# Design review: a minibinder against sheep interferon tau-1

The starting design was a 76-residue helical minibinder that laid its third helix across the helices of its target, sheep interferon tau-1. Nothing was measured experimentally, and both the structures and the binding effects were predicted by computation.

Target sequence: CYLSRKLMLDARENLKLLDRMNRLSPHSCLQDRKDFGLPQEMVEGDQLQKDQAFPVLYEMLQQSFNLFYTEHSSAAWDTTLLEQLCTGLQQQLDHLDTCRGQVMGEEDSELGNMDPIVTVKKYFQGIYDYLQEKGYSDCAWEIVRVEMMRALTVSTTLQKRLTKMGGDLNSP

Starting binder sequence: MSAAAAGFFGYPPEELIRRAKRVLARPDDDDDMELLAMRTAINSELVFTDVEISDEDRRELAELAEEARRILDARQ

A model of the two together, with the target as the first chain:
């Protein structure tokens, strides 16, 4: 499938939207900072097995969409920018869905290691719990926005690997 | 991550300042992802670091991040 140009353009535009959603100085929110534990597999993208890059990227984007597609998010952010971000995240997900069979290789079942996907789910659960604990305050959302900028920026490494995977994947 | 993104995360404040200045000295050569990664790393440092950052370094980092924002806005 053709993941390369369209998917990278979507990622860049979504990051620009998320950056423009900034409404508070991050410095004014330091009392609310938290280490959310961004999975090391995301930070060091070459630590994932080649057949795990697609499902991890998909889960990151799905969880990001779910986070911003909530009533609590709608109360926190500019409506136009938020709608554009959610639309853009959905477009990335739709694009990945059309390419699933070709990118996931020949294995038609998900018998591979699920640990990295569970790790991503736990990371986002920590973000949901943090927002609830902070009462969905403007500062708490700003801290989450900065964290999501970091998470989605490092996710572009996984996208680059998927672009390069056309004939290189070996099944274990 | 791309080589540009990897060049900003995990550095102490003074090294991050040097790297950001290098990028901004040649703005026509950088792409939006490099500017976004730089701005993201600066904001992550200002928000999440346990290391105390001097007031001078904080101000300089904030100015560098703001300059990246202005460049990105101008390219829309």
């Amino acid at each position: 499938c053709y993941l390369s140009r369209k998917l990278m353009l979507d990622a860049r535009e979504n990051l620009k939207l998320l950056d423009r959603m900034n409404r508070l100085s991050p410095h004014s929110c330091l009392q609310d900072r938290k280490d959310f534990g961004l999975p090391q597999e995301m930070v060091e993208g070459d630590q994932l097995q080649k057949d795990q890059a697609f499902p991890v990227l998909y889960e990151m984007l799905q969880q990001s969409f779910n986070l911003f597609y909530t009533e609590h998010s709608s109360a926190a952010w500019d409506t136009t920018l938020l709608e554009q971000l959610c639309t853009g995240l959905q477009q990335q997900l739709d694009h990945l869905d059309t390419c699933r069979g070709q990118v996931m290789g020949e294995e038609d079942s998900e018998l591979g290691n699920m640990d990295p996907i569970v790790t991503v789910k736990k990371y986002f659960q920590g973000i949901y719990d943090y927002l609830q604990e902070k009462g969905y305050s403007d500062c708490a959302w700003e801290i989450v926005r900065v964290e999501m900028m970091r998470a989605l920026t490092v996710s572009t490494t996984l996208q680059k690997r998927l672009t390069k995977m056309g004939g290189d994947l070996n099944s274990p | 991550m791309s080589a540009a993104a990897a060049g900003f995360f995990g550095y102490p404040p003074e090294e991050l300042i040097r790297r950001a200045k290098r990028v901004l000295a040649r703005p026509d050569d950088d792409d939006d992802m490099e500017l976004l990664a730089m701005r993201t790393a600066i904001n992550s440092e200002l928000v999440f670091t346990d290391v105390e950052i001097s007031d001078e370094d904080r101000r300089e980092l904030a100015e560098l991040a703001e300059e990246a924002r202005r460049i990105l806005d101008a390219r829309q």

At one end of binder helix 3, Asp32 formed a salt bridge with target Lys16, while Met33 and Leu36 rested on target Leu15 and its neighbors. Midway along, binder Arg39 paired with target Asp19, and Thr40 lay against target Met149 and Arg150. At the far end, binder Val47 and Phe48 covered a largely hydrophobic patch around target Val146. From a binder loop, Phe9 reached target Arg150 and Thr153.

Each design was made from, and compared with, the best one so far, called the baseline.

## The face of helix 3

The first design combined Phe9Leu, Gly10Asn and Thr40Ile, and it came out behind in the prediction. The smaller Leu9 lost the ring's contacts with target Arg150 and Thr153, Ile40 kept only target Met149, and Asn10 found no steady partner. The binder shifted, and its Asp32 salt bridge broke. Losing the ring may have loosened the fit, but no substitution was tested alone.

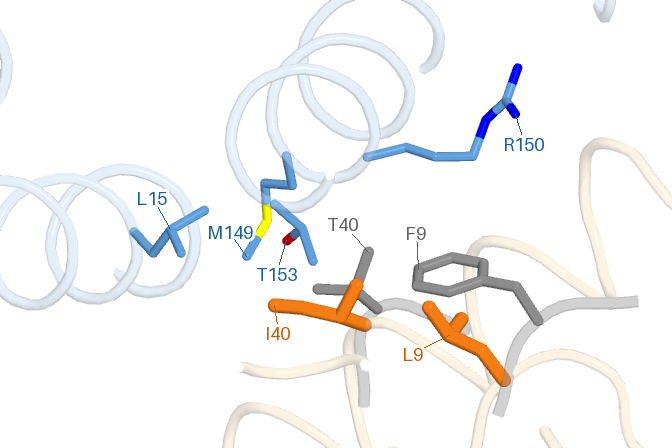
Thr40Ile and Phe9Leu are shown with target Leu15, Met149, Arg150 and Thr153, with old side chains gray, new ones orange and target residues blue. Throughout, dashed lines are the polar contacts of just the one model drawn; the text goes by what most predictions agree on, which may be fewer bonds.

Ser2Trp, Thr40Leu, Val47Glu and Phe48Lys together produced a large predicted loss. The binder could no longer be placed reliably on the target, so there were no new contacts to read. Its Val47 and Phe48 had covered target Pro26, Leu30, Ile143 and Val146. Burying charges on such a nonpolar surface is costly, making those two substitutions the likeliest cause.

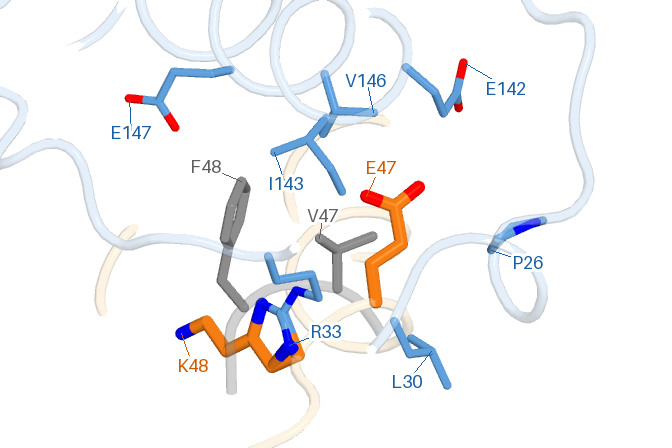
Val47Glu and Phe48Lys are shown with target Pro26, Leu30, Ile143, Val146 and Glu147.

With Asn43Ile, Val47Phe and Arg58Leu, predicted affinity stayed about level. Binder Ile43 settled against target Val146, which asparagine had only grazed. Phe47 gave up target Leu30 but added Glu142, Ile143 and a backbone hydrogen bond to Arg33. Leu58 lost the arginine's hydrogen bond to target His27. Gains and losses may have cancelled, and the baseline stood.

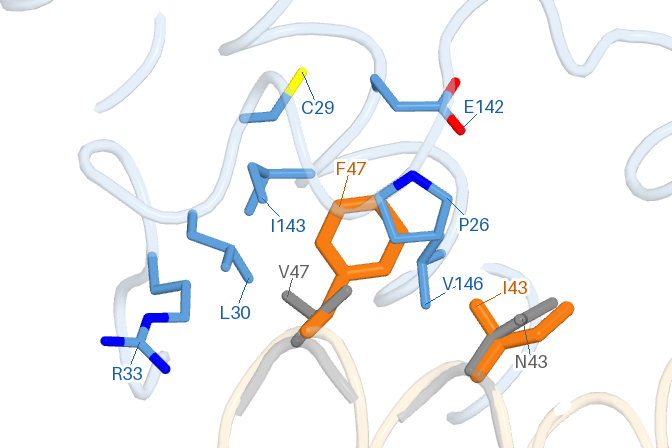
Val47Phe and Asn43Ile appear beside target Pro26, Leu30, Arg33, Glu142, Ile143 and Val146.

The predicted effect of Met33Arg with Ser44Thr was probably negative. Binder Met33 had touched target Arg12 and Leu15, whereas the arginine lost Leu15 and brought its positive charge close to Arg12. Binder Thr44 stayed as marginal as the serine, so repulsion and lost packing at position 33 were the more plausible explanation. Neither substitution was kept.

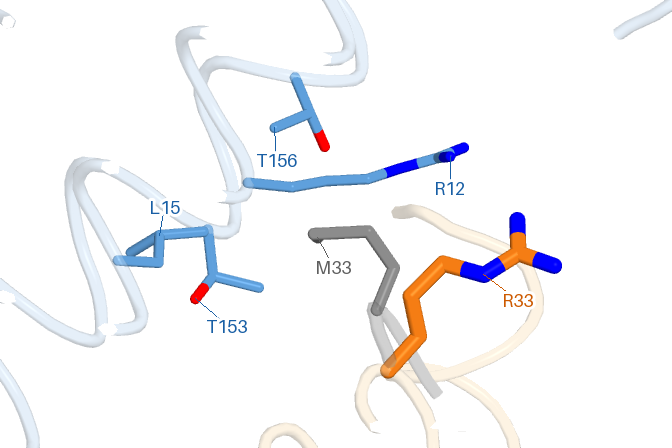
Met33Arg is shown with target Arg12, Leu15, Thr153 and Thr156.

Gly10Asn paired with Asn43Leu came out ahead in the prediction. Binder Leu43 packed against target Met149, replacing a polar side chain that had scarcely reached target Val146. Asn10 made no steady contact, and binder Leu36 lost target Asp19. The new hydrophobic contact offered a reasonable explanation, though it was not isolated. Both substitutions entered the baseline.

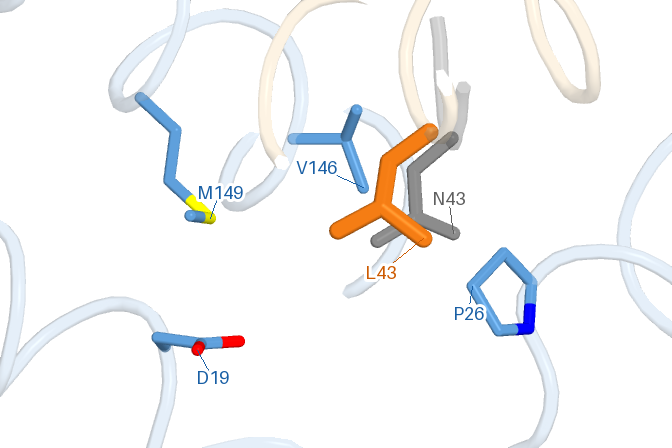
Asn43Leu appears among target Asp19, Pro26, Val146 and Met149.

## The loops and the surface around target Arg150

When Phe9Leu, Thr40Ile, Ile53Val and Asp55Glu were introduced, predicted affinity fell. Leu9 held target Arg150 but lost Thr153, while Ile40 traded target Arg150 for Leu15 and kept Met149. Binder positions 53 and 55 had no steady contacts before or after. Binder Asp32 and Met33 also lost packing, so the cost may have been spread along the interface.

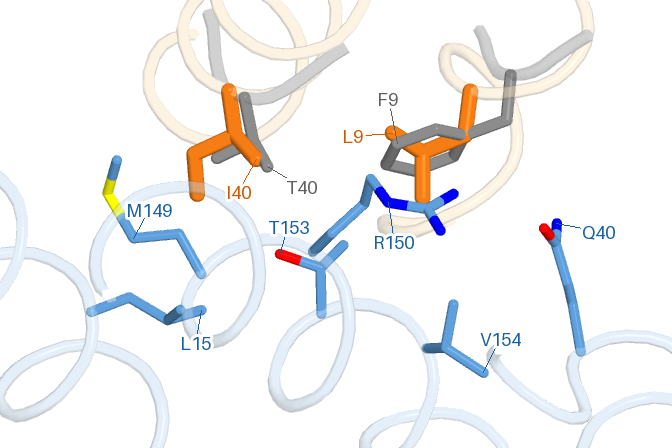
Thr40Ile and Phe9Leu are drawn with target Leu15, Met149, Arg150 and Thr153.

Combining Phe9Leu and Thr40Ile with Val51Asp left the prediction essentially unchanged. Here Leu9 retained both target Arg150 and Thr153, which may explain why leucine was tolerated this time. Ile40 again touched target Leu15 and Met149, and binder Asp51 had no lasting partner. The baseline was retained.

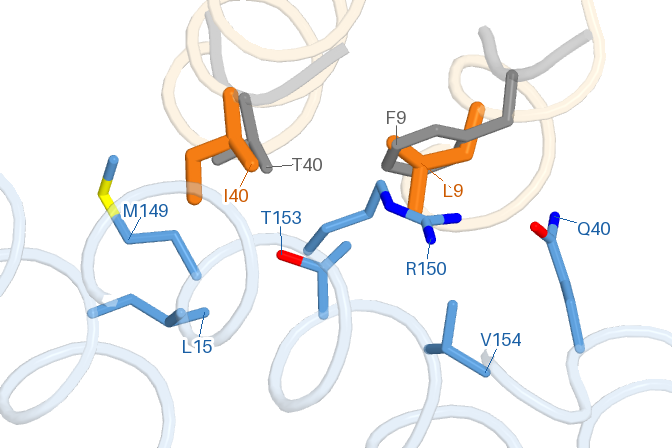
Phe9Leu and Thr40Ile appear with target Leu15, Gln40, Met149, Arg150, Thr153 and Val154.

A design carrying Phe9Leu and Asp50Pro was less likely to bind, by the model. Leu9 left target Arg150 and Thr153 for target Gln40, and Pro50, in the loop after helix 3, only brushed target Arg33. A flat aromatic ring can lie along an arginine side chain, and leucine seemed to hold that site less reliably.

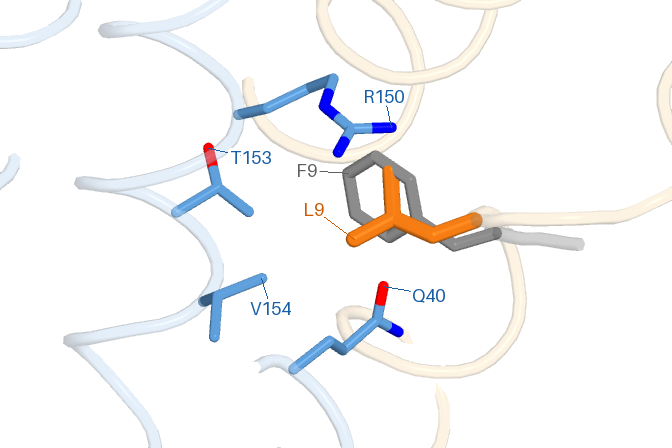
Phe9Leu is shown with target Gln40, Arg150, Thr153 and Val154.

Phe9Leu and Asp50Pro, joined by Ile53Val and Asp55Glu, also gave a predicted loss against the baseline. Leu9 again moved to target Gln40, and neither added substitution made steady contact. Binder Asp32 gained a salt bridge with target Arg12, but binder Arg39 and Arg58 lost packing against target Asp19 and His27, respectively. The displaced residue 9 remained a likely contributor.

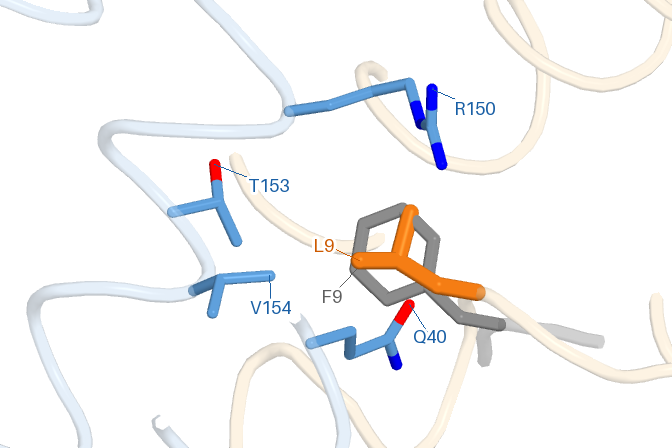
Target Gln40, Arg150, Thr153 and Val154 are drawn around Phe9Leu.

With Thr40Ile, Asp50Pro, Asp55Glu and Ala62Glu, predicted affinity rose. Ile40 spanned target Leu15 and Met149, a nonpolar pair that should suit it better than threonine, and this time binder Phe9 was still present. The other three new residues made no steady target contact, though they could have affected the binder's own loop and fourth helix. Binder Leu43 lost its contact with target Met149. The gain could not be assigned to one substitution, and all four were carried forward.

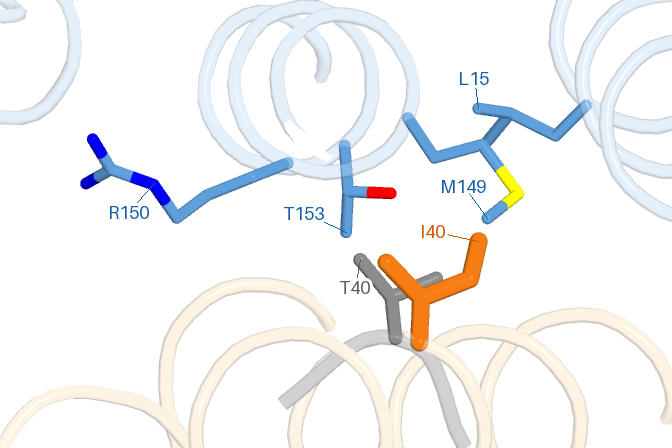
Thr40Ile is shown with target Leu15, Met149, Arg150 and Thr153.

## The center of the interface

Ile40Tyr with Leu46Phe had a roughly neutral predicted effect. Tyr40 lost target Leu15, kept Met149, reached Val146 and formed hydrogen bonds to target Asp19 and Arg145. Phe46 lost the leucine's faint contact with target Leu30. The binder shifted and shed packing around target Arg12 and Leu15, perhaps offsetting the new bonds. The baseline kept Ile40 and Leu46.

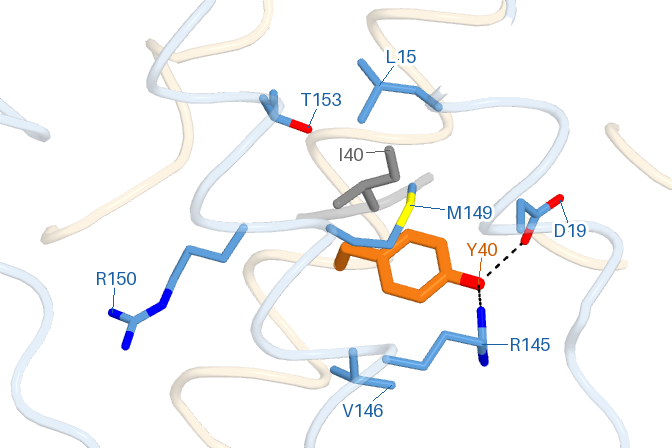
Ile40Tyr appears with target Leu15, Asp19, Arg145, Val146 and Met149.

The design with Ala6Lys, Asn10Val and Ser44Leu came out far behind in the prediction. Leu44 kept the serine's contact with target Arg150 and added Val146, while binder positions 6 and 10 lost light contacts with target Thr157 and Gln40. Elsewhere, packing against target Arg12 and Leu30 was lost. Crowding by the larger Leu44 was possible, but the contacts did not clearly explain so large a drop.

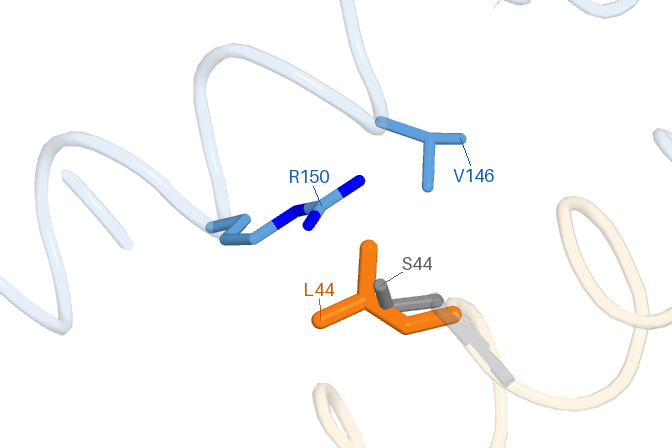
Ser44Leu is shown beside target Val146 and Arg150.

After Met33Ile, Ala37Gln and Ile40Phe, predicted affinity fell sharply. Ile33 exchanged target Leu15 for Met8, Gln37 formed hydrogen bonds to target Thr156 and Thr157, and Phe40 added target Asp19. However, the binder moved, and its Phe9 lost target Arg150, Thr153 and Val154. Extra bulk on helix 3 may have gained local contacts at the expense of that loop's position.

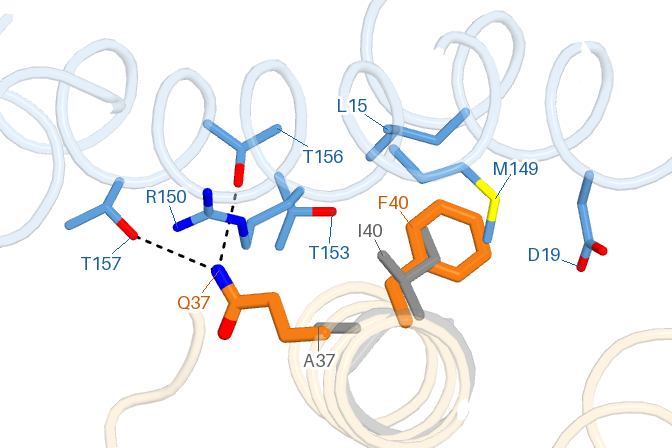
Ile40Phe and Ala37Gln are drawn with target Leu15, Asp19, Met149, Thr153, Thr156 and Thr157.

## The end of helix 3 and the adjoining loop

Ala41Gly, Glu45Leu and Val51Asp brought a slight predicted gain. Binder Asp51 formed a salt bridge with target Arg33, where valine had made no steady contact, and neighboring Pro50 now lay against target Leu30 and Arg33. Binder positions 41 and 45 remained without steady partners, and Ser44 lost target Arg150. The charge pair plausibly helped, but Val51Asp had not formed it earlier, so it may have depended on Pro50 or other surrounding changes. All three substitutions were kept.

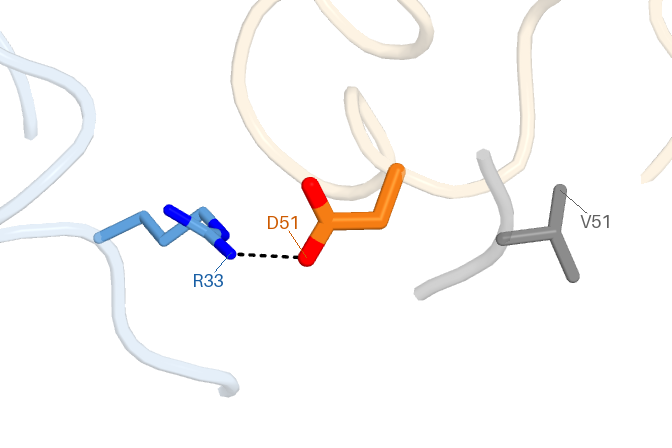
Val51Asp is shown with target Arg33, with the old binder laid onto the new pose.

## The whole interface

That last design was the best overall, with a confidently modelled interface, and it came out far ahead of the start in the prediction. It carried Gly10Asn, Thr40Ile, Ala41Gly, Asn43Leu, Glu45Leu, Asp50Pro, Val51Asp, Asp55Glu and Ala62Glu.

Final binder sequence: MSAAAAGFFNYPPEELIRRAKRVLARPDDDDDMELLAMRIGILSLLVFTPDEISEEDRRELEELAEEARRILDARQ

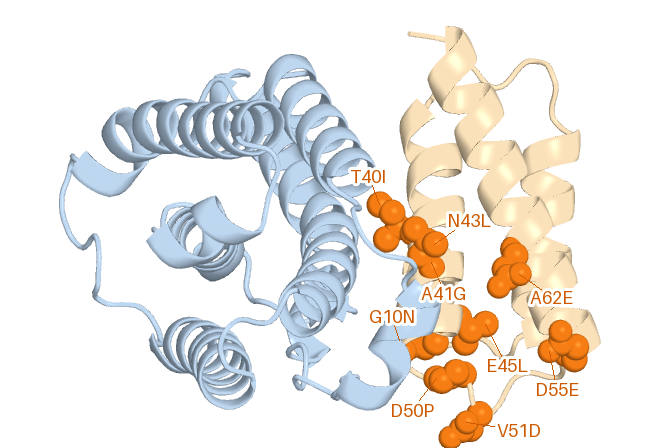
The final complex is shown with the target pale blue, the binder pale orange and the side chains that differ from the start as orange spheres.

The predictions favored a hydrophobic stripe along binder helix 3: Met33 and Leu36 against target Arg12 and Leu15, Ile40 between target Leu15 and Met149, and Val47 and Phe48 around target Val146. Leucine at binder position 43 accompanied a gain, although its direct contact did not persist. Around the stripe, they favored aromatic Phe9 on target Arg150 and Thr153, together with complementary charges: binder Asp32, Arg39 and Asp51 opposite target Lys16, Asp19 and Arg33, respectively, with Pro50 beside the last pair.

They generally disfavored leucine at binder position 9, charges at 47 and 48, and probably a positive charge facing target Arg12. Designs with larger side chains at binder positions 37 or 44, or an aromatic at 40, never came out ahead, even when they added contacts. Because every design changed several residues, these preferences remained inferences from combinations.